Engineer: This site on a MaoC-like domain-containing protein from Planococcaceae combines a strand edge, whose backbone offers hydrogen bonds, with a partly greasy helical surface. How does one minibinder satisfy both?

The target is MIELPTIIKNPIAPIDLVKYSGASGDFNEIHTVPAVAQSQGLSGIIVHGMFVMGWAAAAIEEWFPNQQLKSLSVRFQAVTHTETVLKITGTMLTENEGEVWIEDNQGNSKLKGAFVLKDSQK

The starting binder is MYLIFTFRANGVVKVQYRYDLKERKFYNVETGEEEPIISNYRTLHQAASKHIKAKPGITVTLEIEDQ

The predicted pose of the binder on its target:
Amino acid sequence: MIELPTIIKNPIAPIDLVKYSGASGDFNEIHTVPAVAQSQGLSGIIVHGMFVMGWAAAAIEEWFPNQQLKSLSVRFQAVTHTETVLKITGTMLTENEGEVWIEDNQGNSKLKGAFVLKDSQK
Amino acid sequence: MYLIFTFRANGVVKVQYRYDLKERKFYNVETGEEEPIISNYRTLHQAASKHIKAKPGITVTLEIEDQ
């Protein structure tokens, strides 16, 4: 079991969610309109789940820039609000298989995942 | 090259999509039907958002296949 370097992401700002909605086509107002999020019982707007999954994939690419991802499977644990500092950690279980976690700075789990890297160079 | 997205709730596959990066076409795996979504990365995120939301018990798997 090999621990991977911790990656800390800058807090996600509301403008980042507006940009991601445009890029992804996911214009659900819980991501951009605080009143709508609050009407659904949330304290404020929340980050897209697929945005957070994308950060897990990007972390794997950062850890292994010369290898290709074969698969990434994630389980969403909790919503992420804007201005949350996220910490991405991981371990290797085998030469090509590993795990990734995303937590806030209070230890609340946002996402847990498992990934497989392709054998190098095909 | 293909991207395969599998969306599961409590271990049960709810929907699976195949995206052909070369042809830029997005297909529902079960039905074989081309999705009526624009065939690019943005289209994939829209499909994901429509069918499954991030909730306890939701798992998303991305697989990358050569040919």
């Amino acid at each position: 079991m090999i621990e991977l370097p911790t990656i800390i992401k800058n807090p996600i700002a509301p403008i980042d969610l507006v940009k991601y909605s445009g890029a992804s086509g996911d214009f659900n107002e819980i991501h951009t309109v605080p009143a709508v999020a609050q009407s659904q019982g949330l304290s404020g707007i929340i980050v897209h789940g697929m945005f957070v999954m994308g950060w897990a994939a990007a972390a794997i690419e950062e850890w292994f820039p010369n290898q290709q991802l074969k698969s990434l499977s994630v389980r969403f644990q909790a919503v992420t609000h804007t201005e949350t500092v996220l910490k991405i950690t991981g371990t290797m279980l085998t030469e090509n298989e590993g795990e990734v976690w995303i937590e806030d700075n209070q230890g609340n789990s946002k996402l847990k995942g498992a990934f497989v890297l392709k054998d190098s160079q095909k | 090259m293909y991207l395969i997205f599998t969306f599961r709730a409590n271990g049960v596959v709810k929907v699976q999509y195949r995206y052909d990066l070369k042809e830029r076409k997005f297909y529902n795996v079960e039905t074989g039907e081309e999705e009526p979504i624009i065939s690019n990365y943005r289209t994939l995120h829209q499909a994901a958002s429509k069918h499954i939301k991030a909730k306890p018990g939701i798992t998303v798997t991305l697989e990358i296949e050569d040919q």

Analyst: Initially, the binder's fourth strand pairs with target Lys70 through Phe76, while its helix lies against target Tyr20, Ser24 and Met50. Every structure and outcome here is computed, with effects judged from a predicted interface rather than measured.

Engineer: Round one edits the binder with Q46T and I58V. Helix residue Gln46 grazes target Gly25, and Ile58 pairs with target Phe76 through its backbone. What is the effect?

Analyst: Improvement, as predicted, so both edits stay. The binder shifts, Thr46 packs against target Tyr20, Ala23 and Ser24, and Val58 keeps the pairing. Binder Ser49 and Ile52 also reach target Met50. A shorter residue at 46 may let the helix settle closer.

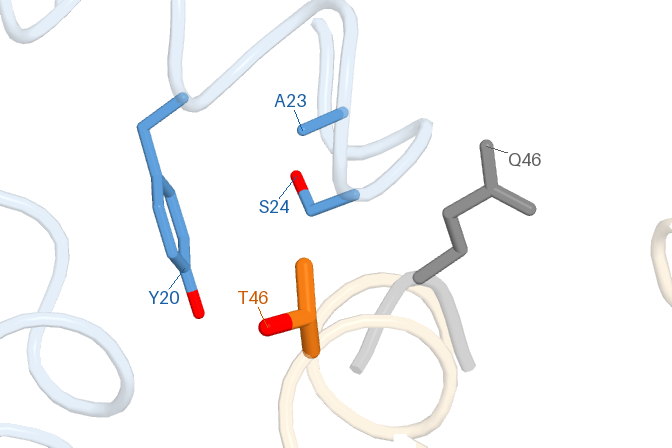
Q46T beside target Tyr20, Ala23 and Ser24, with the old binder overlaid on the new pose (old side chain gray, new orange, target blue). Only one of the repeated predictions is pictured each time, with dashes for its possible hydrogen bonds; a bond that most other predictions lack is treated as absent in the text.

Engineer: Round two is K55Y and E63Y. Loop residue Lys55 brushes target Phe76, and strand residue Glu63 brushes target Lys70 and Ser71. The variant equals the best design so far: true or false?

Analyst: False, predicted binding is worse. Tyr63 leans on target Lys70 and Tyr55 adds little, while the binder loses some packing on target Tyr20 and Met50. The rings apparently don't repay that loss.

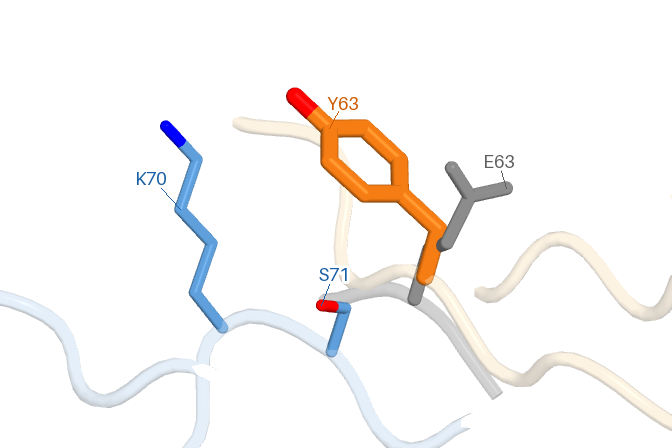
E63Y near target Lys70 and Ser71.

Engineer: Round three tries T61A, L62Q and I64L along the strand. Thr61 hydrogen-bonds to target Ser73, Leu62 pairs with target Leu72, and Ile64 pairs with target Lys70 and touches Leu69. An improvement?

Analyst: No, a large predicted step backward, with no reliable docking. Losing a hydroxyl, a greasy side chain and strand-favoring beta branching together could undermine the pairing.

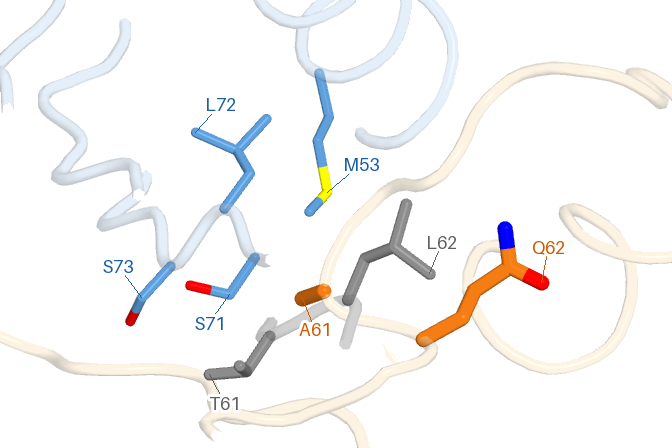
L62Q and T61A near target Met53, Ser71, Leu72 and Ser73.

Engineer: Round four is T46Q, A54S and T61S. Thr46 contacts target Tyr20, Ala23 and Ser24, loop residue Ala54 meets target Gly49, Met50 and Phe76, and Thr61 bonds to target Ser73. Would you agree it binds better?

Analyst: I disagree: it is predicted to be far worse, and its placement is uncertain. Gln46 restores bulk, Ser54 brings polarity to a greasy patch, and Ser61 lacks branching. Any could contribute.

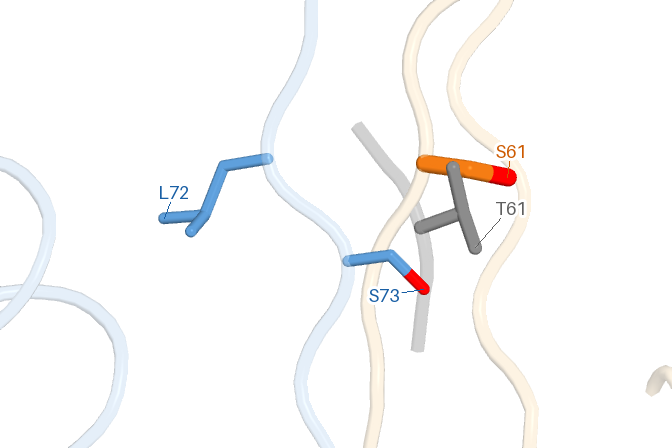
T61S near target Leu72 and Ser73, with the variant overlaid on the earlier pose.

Engineer: Round five tries S49V and V60F. Ser49 rests against target Tyr20 and Met50. Val60 pairs with target Val74 and nestles against Met50, Met53 and Phe76. What is the impact?

Analyst: Most likely strongly negative, with no trustworthy pose predicted. Phenylalanine may overfill valine's space, or position 49 may need its hydroxyl.

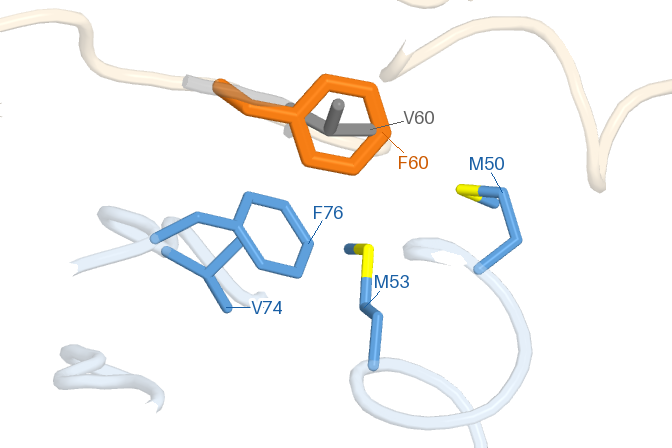
V60F near target Met50, Met53, Val74 and Phe76.

Engineer: Round six is K50M and T61L. Lys50 touches target Gly25, and Thr61 has its bond to target Ser73. What happens to the bound state?

Analyst: It is destabilised in the model. Leu61 touches target Ser73 but has no hydroxyl to bond with, and the binder's new Met50 finds no lasting partner. The binder moves, and Thr46 leaves target Tyr20 and Ser24. Polar groups may matter at these positions.

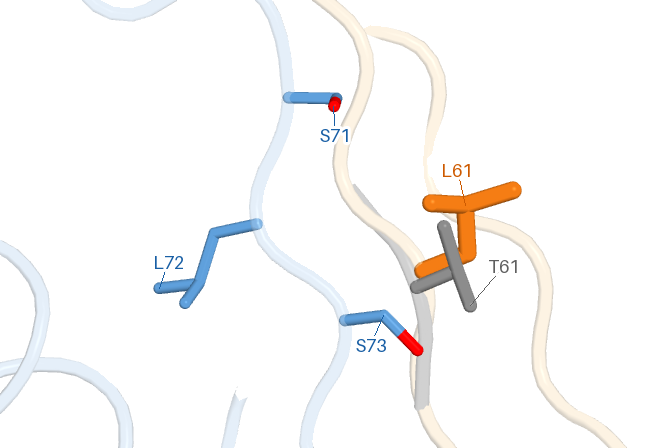
T61L near target Ser71, Leu72 and Ser73.

Engineer: Round seven makes P56G and L62A. Loop residue Pro56 lies against target Gln77, Ala78 and Val79, and Leu62 pairs with target Leu72. Your verdict?

Analyst: Decline, and a steep one by prediction, leaving no dependable pose. Glycine probably loosens the loop, while alanine may give the strand less support.

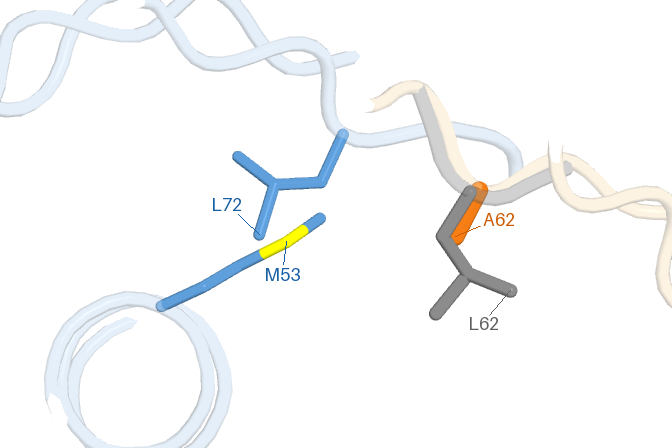
L62A near target Met53 and Leu72.

Engineer: Round eight combines K55M, P56R and V58M. Lys55 skims target Phe76, Pro56 covers target Gln77 through Val79, and Val58 pairs with Phe76. Is it true that binding stays about equal?

Analyst: No, it is expected to weaken. The pose changes, Met55 has no stable contact, Arg56 only grazes target Gln77, and Met58 loses the backbone bond. Long, flexible residues seem to fit this corner poorly.

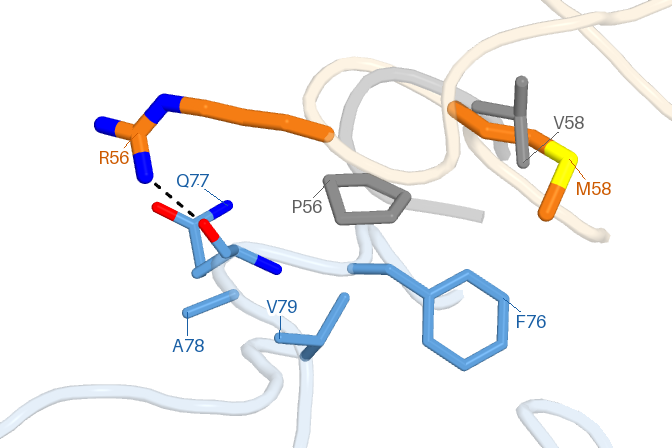
P56R and V58M near target Phe76, Gln77, Ala78 and Val79.

Engineer: Round nine is H45M, I52T and A54S. His45 sits against target Met50 and Met53, loop residue Ile52 against target Met50, and Ala54 against target Gly49, Met50 and Phe76. Does it beat the best design so far?

Analyst: No, the prediction is a step backward. In a shifted pose, Met45 meets target Tyr20, Asp26 and Met50, Thr52 moves to target Phe76, and Ser54 disengages. The more polar loop may cover target Met50 less well.

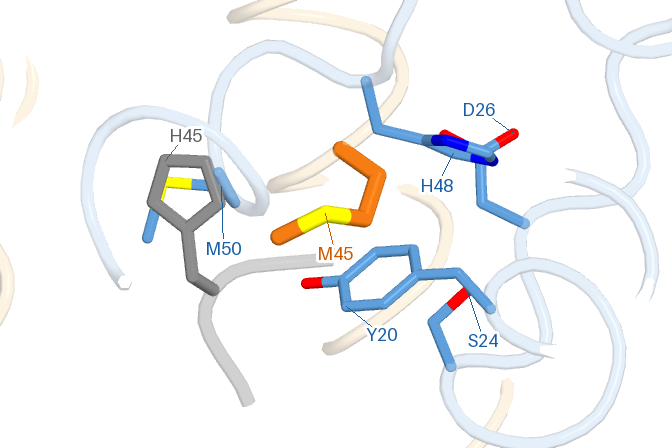
H45M near target Tyr20, Ser24, Asp26, His48 and Met50, with the old binder overlaid on the new pose.

Engineer: Round ten tries H45R, I52Q and L62K. His45 and Ile52 both contact target Met50, and Leu62 pairs with target Leu72. A better binder: agree or disagree?

Analyst: Disagree. Predicted binding is far worse, without a credible docked arrangement. Burying charges near the target's methionines and leucines would plausibly be costly.

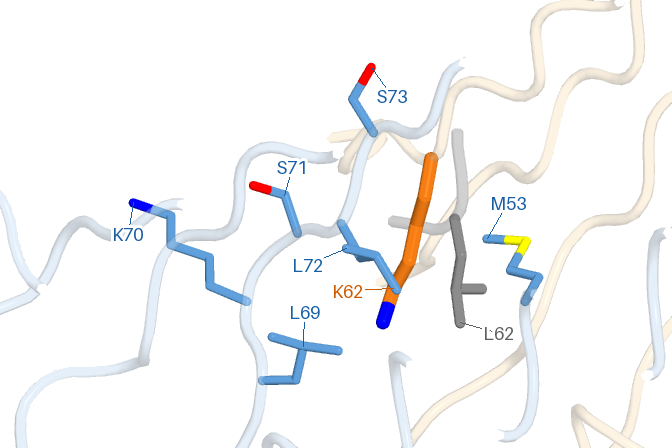
L62K near target Met53 and Leu69 through Ser73.

Engineer: Round eleven is E33K, T46A and V58T. Loop residue Glu33 has no regular partner, Thr46 touches target Tyr20, Ala23 and Ser24, and Val58 pairs with target Phe76. How does binding respond?

Analyst: Most likely very positively, by prediction, and all three edits carry forward. Ala46 keeps its packing on target Tyr20 and Ser24 and adds a backbone hydrogen bond to Tyr20. Binder Tyr41 now reaches target Ala57, Glu61 and Leu69. Thr58 preserves the pairing, and Lys33 stays uninvolved. Alanine, small and helix-favoring, may seat the helix better, though its share isn't isolated.

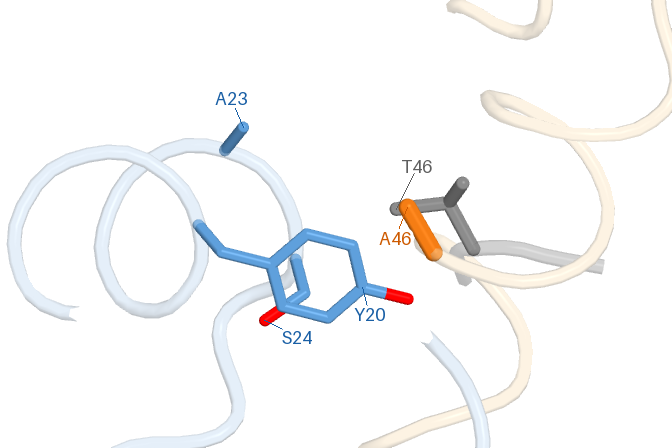
T46A near target Tyr20, Ala23 and Ser24.

Engineer: Round twelve makes R42K, T58I and I64M. Helix residue Arg42 lies against target Trp55 and Ala58, Thr58 pairs with target Phe76, and Ile64 pairs with target Lys70 and touches Leu69. How does the complex fare?

Analyst: It is greatly destabilised in the prediction. Both backbone pairings survive, but Lys42 disengages, Met64 trades target Leu69 for Lys118, and binder Tyr41 loses its packing. Pairing alone appears insufficient.

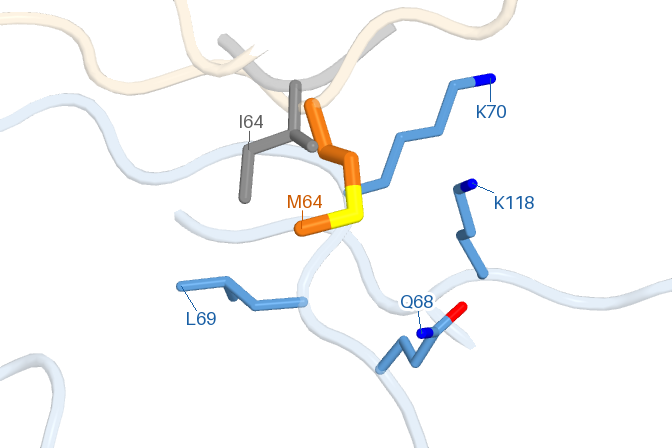
I64M near target Gln68, Leu69, Lys70 and Lys118.

Engineer: Round thirteen is L62F and E63D. Leu62 pairs with target Leu72, and Glu63 skims target Lys70 and Ser71. The consequence?

Analyst: None, as far as predicted, so neither edit is kept. Phe62 stays paired and reaches target Leu69, while Asp63 remains peripheral. Binder Tyr41 gains a bond to target Leu69's backbone, but Arg42 leaves target Trp55 and Ala46 loses its hydrogen bond. The changes may cancel.

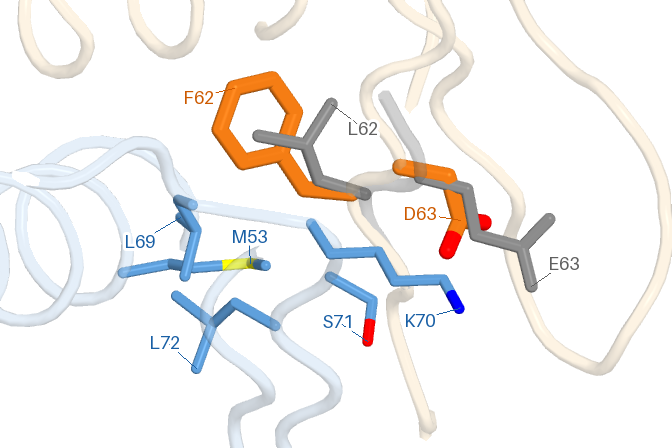
L62F and E63D near target Met53 and Leu69 through Leu72.

Engineer: Round fourteen tries F5Y in the first strand and N10D in a loop. Neither old residue consistently touches the target now. True or false: binding is about equal?

Analyst: False, predicted binding is better, and both edits stay. Neither new residue engages the target, so the contacts don't explain the gain.

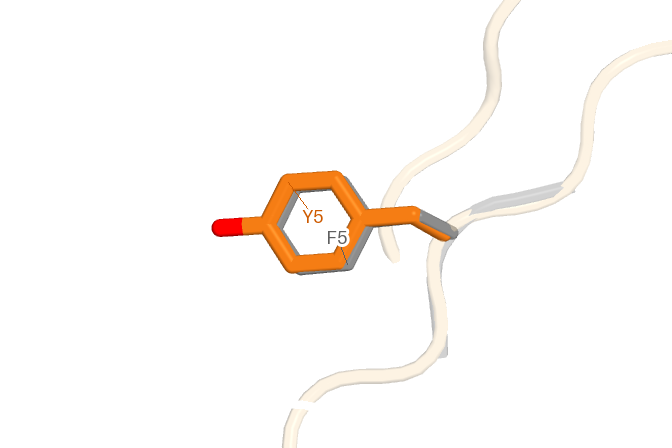
F5Y, with no target residue close enough to draw.

Engineer: Round fifteen is Y41T, K50G and L62Q. Tyr41 spans target Ala57, Glu61 and Leu69, Lys50 touches target Gly25 and Asp26, and Leu62 pairs with target Leu72. Is this an advance?

Analyst: No, a major predicted setback. Thr41 bonds to target Glu61 but loses Leu69, Gly50 makes a backbone bond to target Ser24, and Gln62 stays paired. Binder Ala46 and Ser49 lose their bonds to target Tyr20 and Asp26. Lost packing and a glycine-loosened helix could outweigh the new bonds.

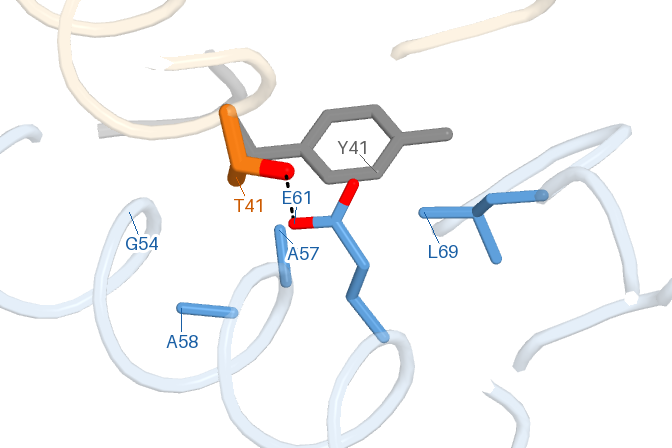
Y41T near target Gly54, Ala57, Ala58, Glu61 and Leu69.

Engineer: Round sixteen makes I37M and T58Y. Loop residue Ile37 grazes target Ala23, and Thr58 pairs with target Phe76. Do you agree this binds better?

Analyst: No, it is predicted to bind far worse. Tyr58 touches target Phe76 but forfeits the backbone bond, and Met37 has no persistent contact. The binder shifts, taking Tyr41 off target Ala57 and Glu61. The ring is possibly too bulky for this end of the strand.

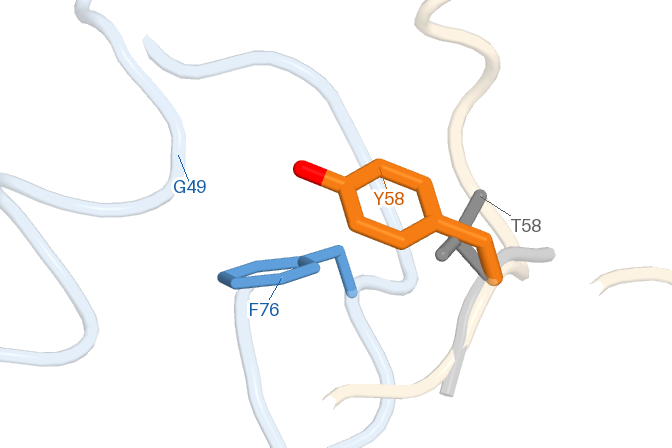
T58Y near target Gly49 and Phe76.

Engineer: Which design comes out best overall?

Analyst: The one from round fourteen, carrying F5Y, N10D, E33K, Q46A and I58T relative to the start. Its predicted binding is far better, with a confidently modelled interface.

Its sequence is MYLIYTFRADGVVKVQYRYDLKERKFYNVETGKEEPIISNYRTLHAAASKHIKAKPGTTVTLEIEDQ

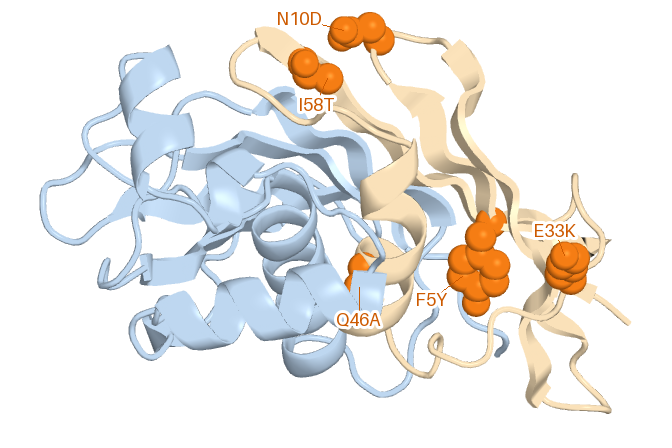
The final complex, with target pale blue, binder pale orange and side chains that differ from the start as orange spheres.

Engineer: So what does this target want from a binder?

Analyst: The predictions favor a strand paired along target Lys70 through Phe76, though grouped edits leave individual preferences tentative. That strand has compact, branched residues at 58 and 60, Thr61 bonding to target Ser73, leucine or phenylalanine at 62, Ile64 against target Leu69, and Asp66 in a salt bridge with target Lys118.

On the binder's helix, they favor small Ala46 against target Tyr20 and Ser24, large Tyr41 and Arg42 for packing, His45 over the target's methionines, and polar Ser49 and Lys50 beside target Asp26. In the loop, nonpolar Ile52 and Ala54 cover target Met50, and Pro56 fits against target Gln77 through Val79. They disfavor bulk at binder positions 46, 58 and 60, small or polar residues at 62, polar replacements at 52 and 54, and glycine at 50 or 56.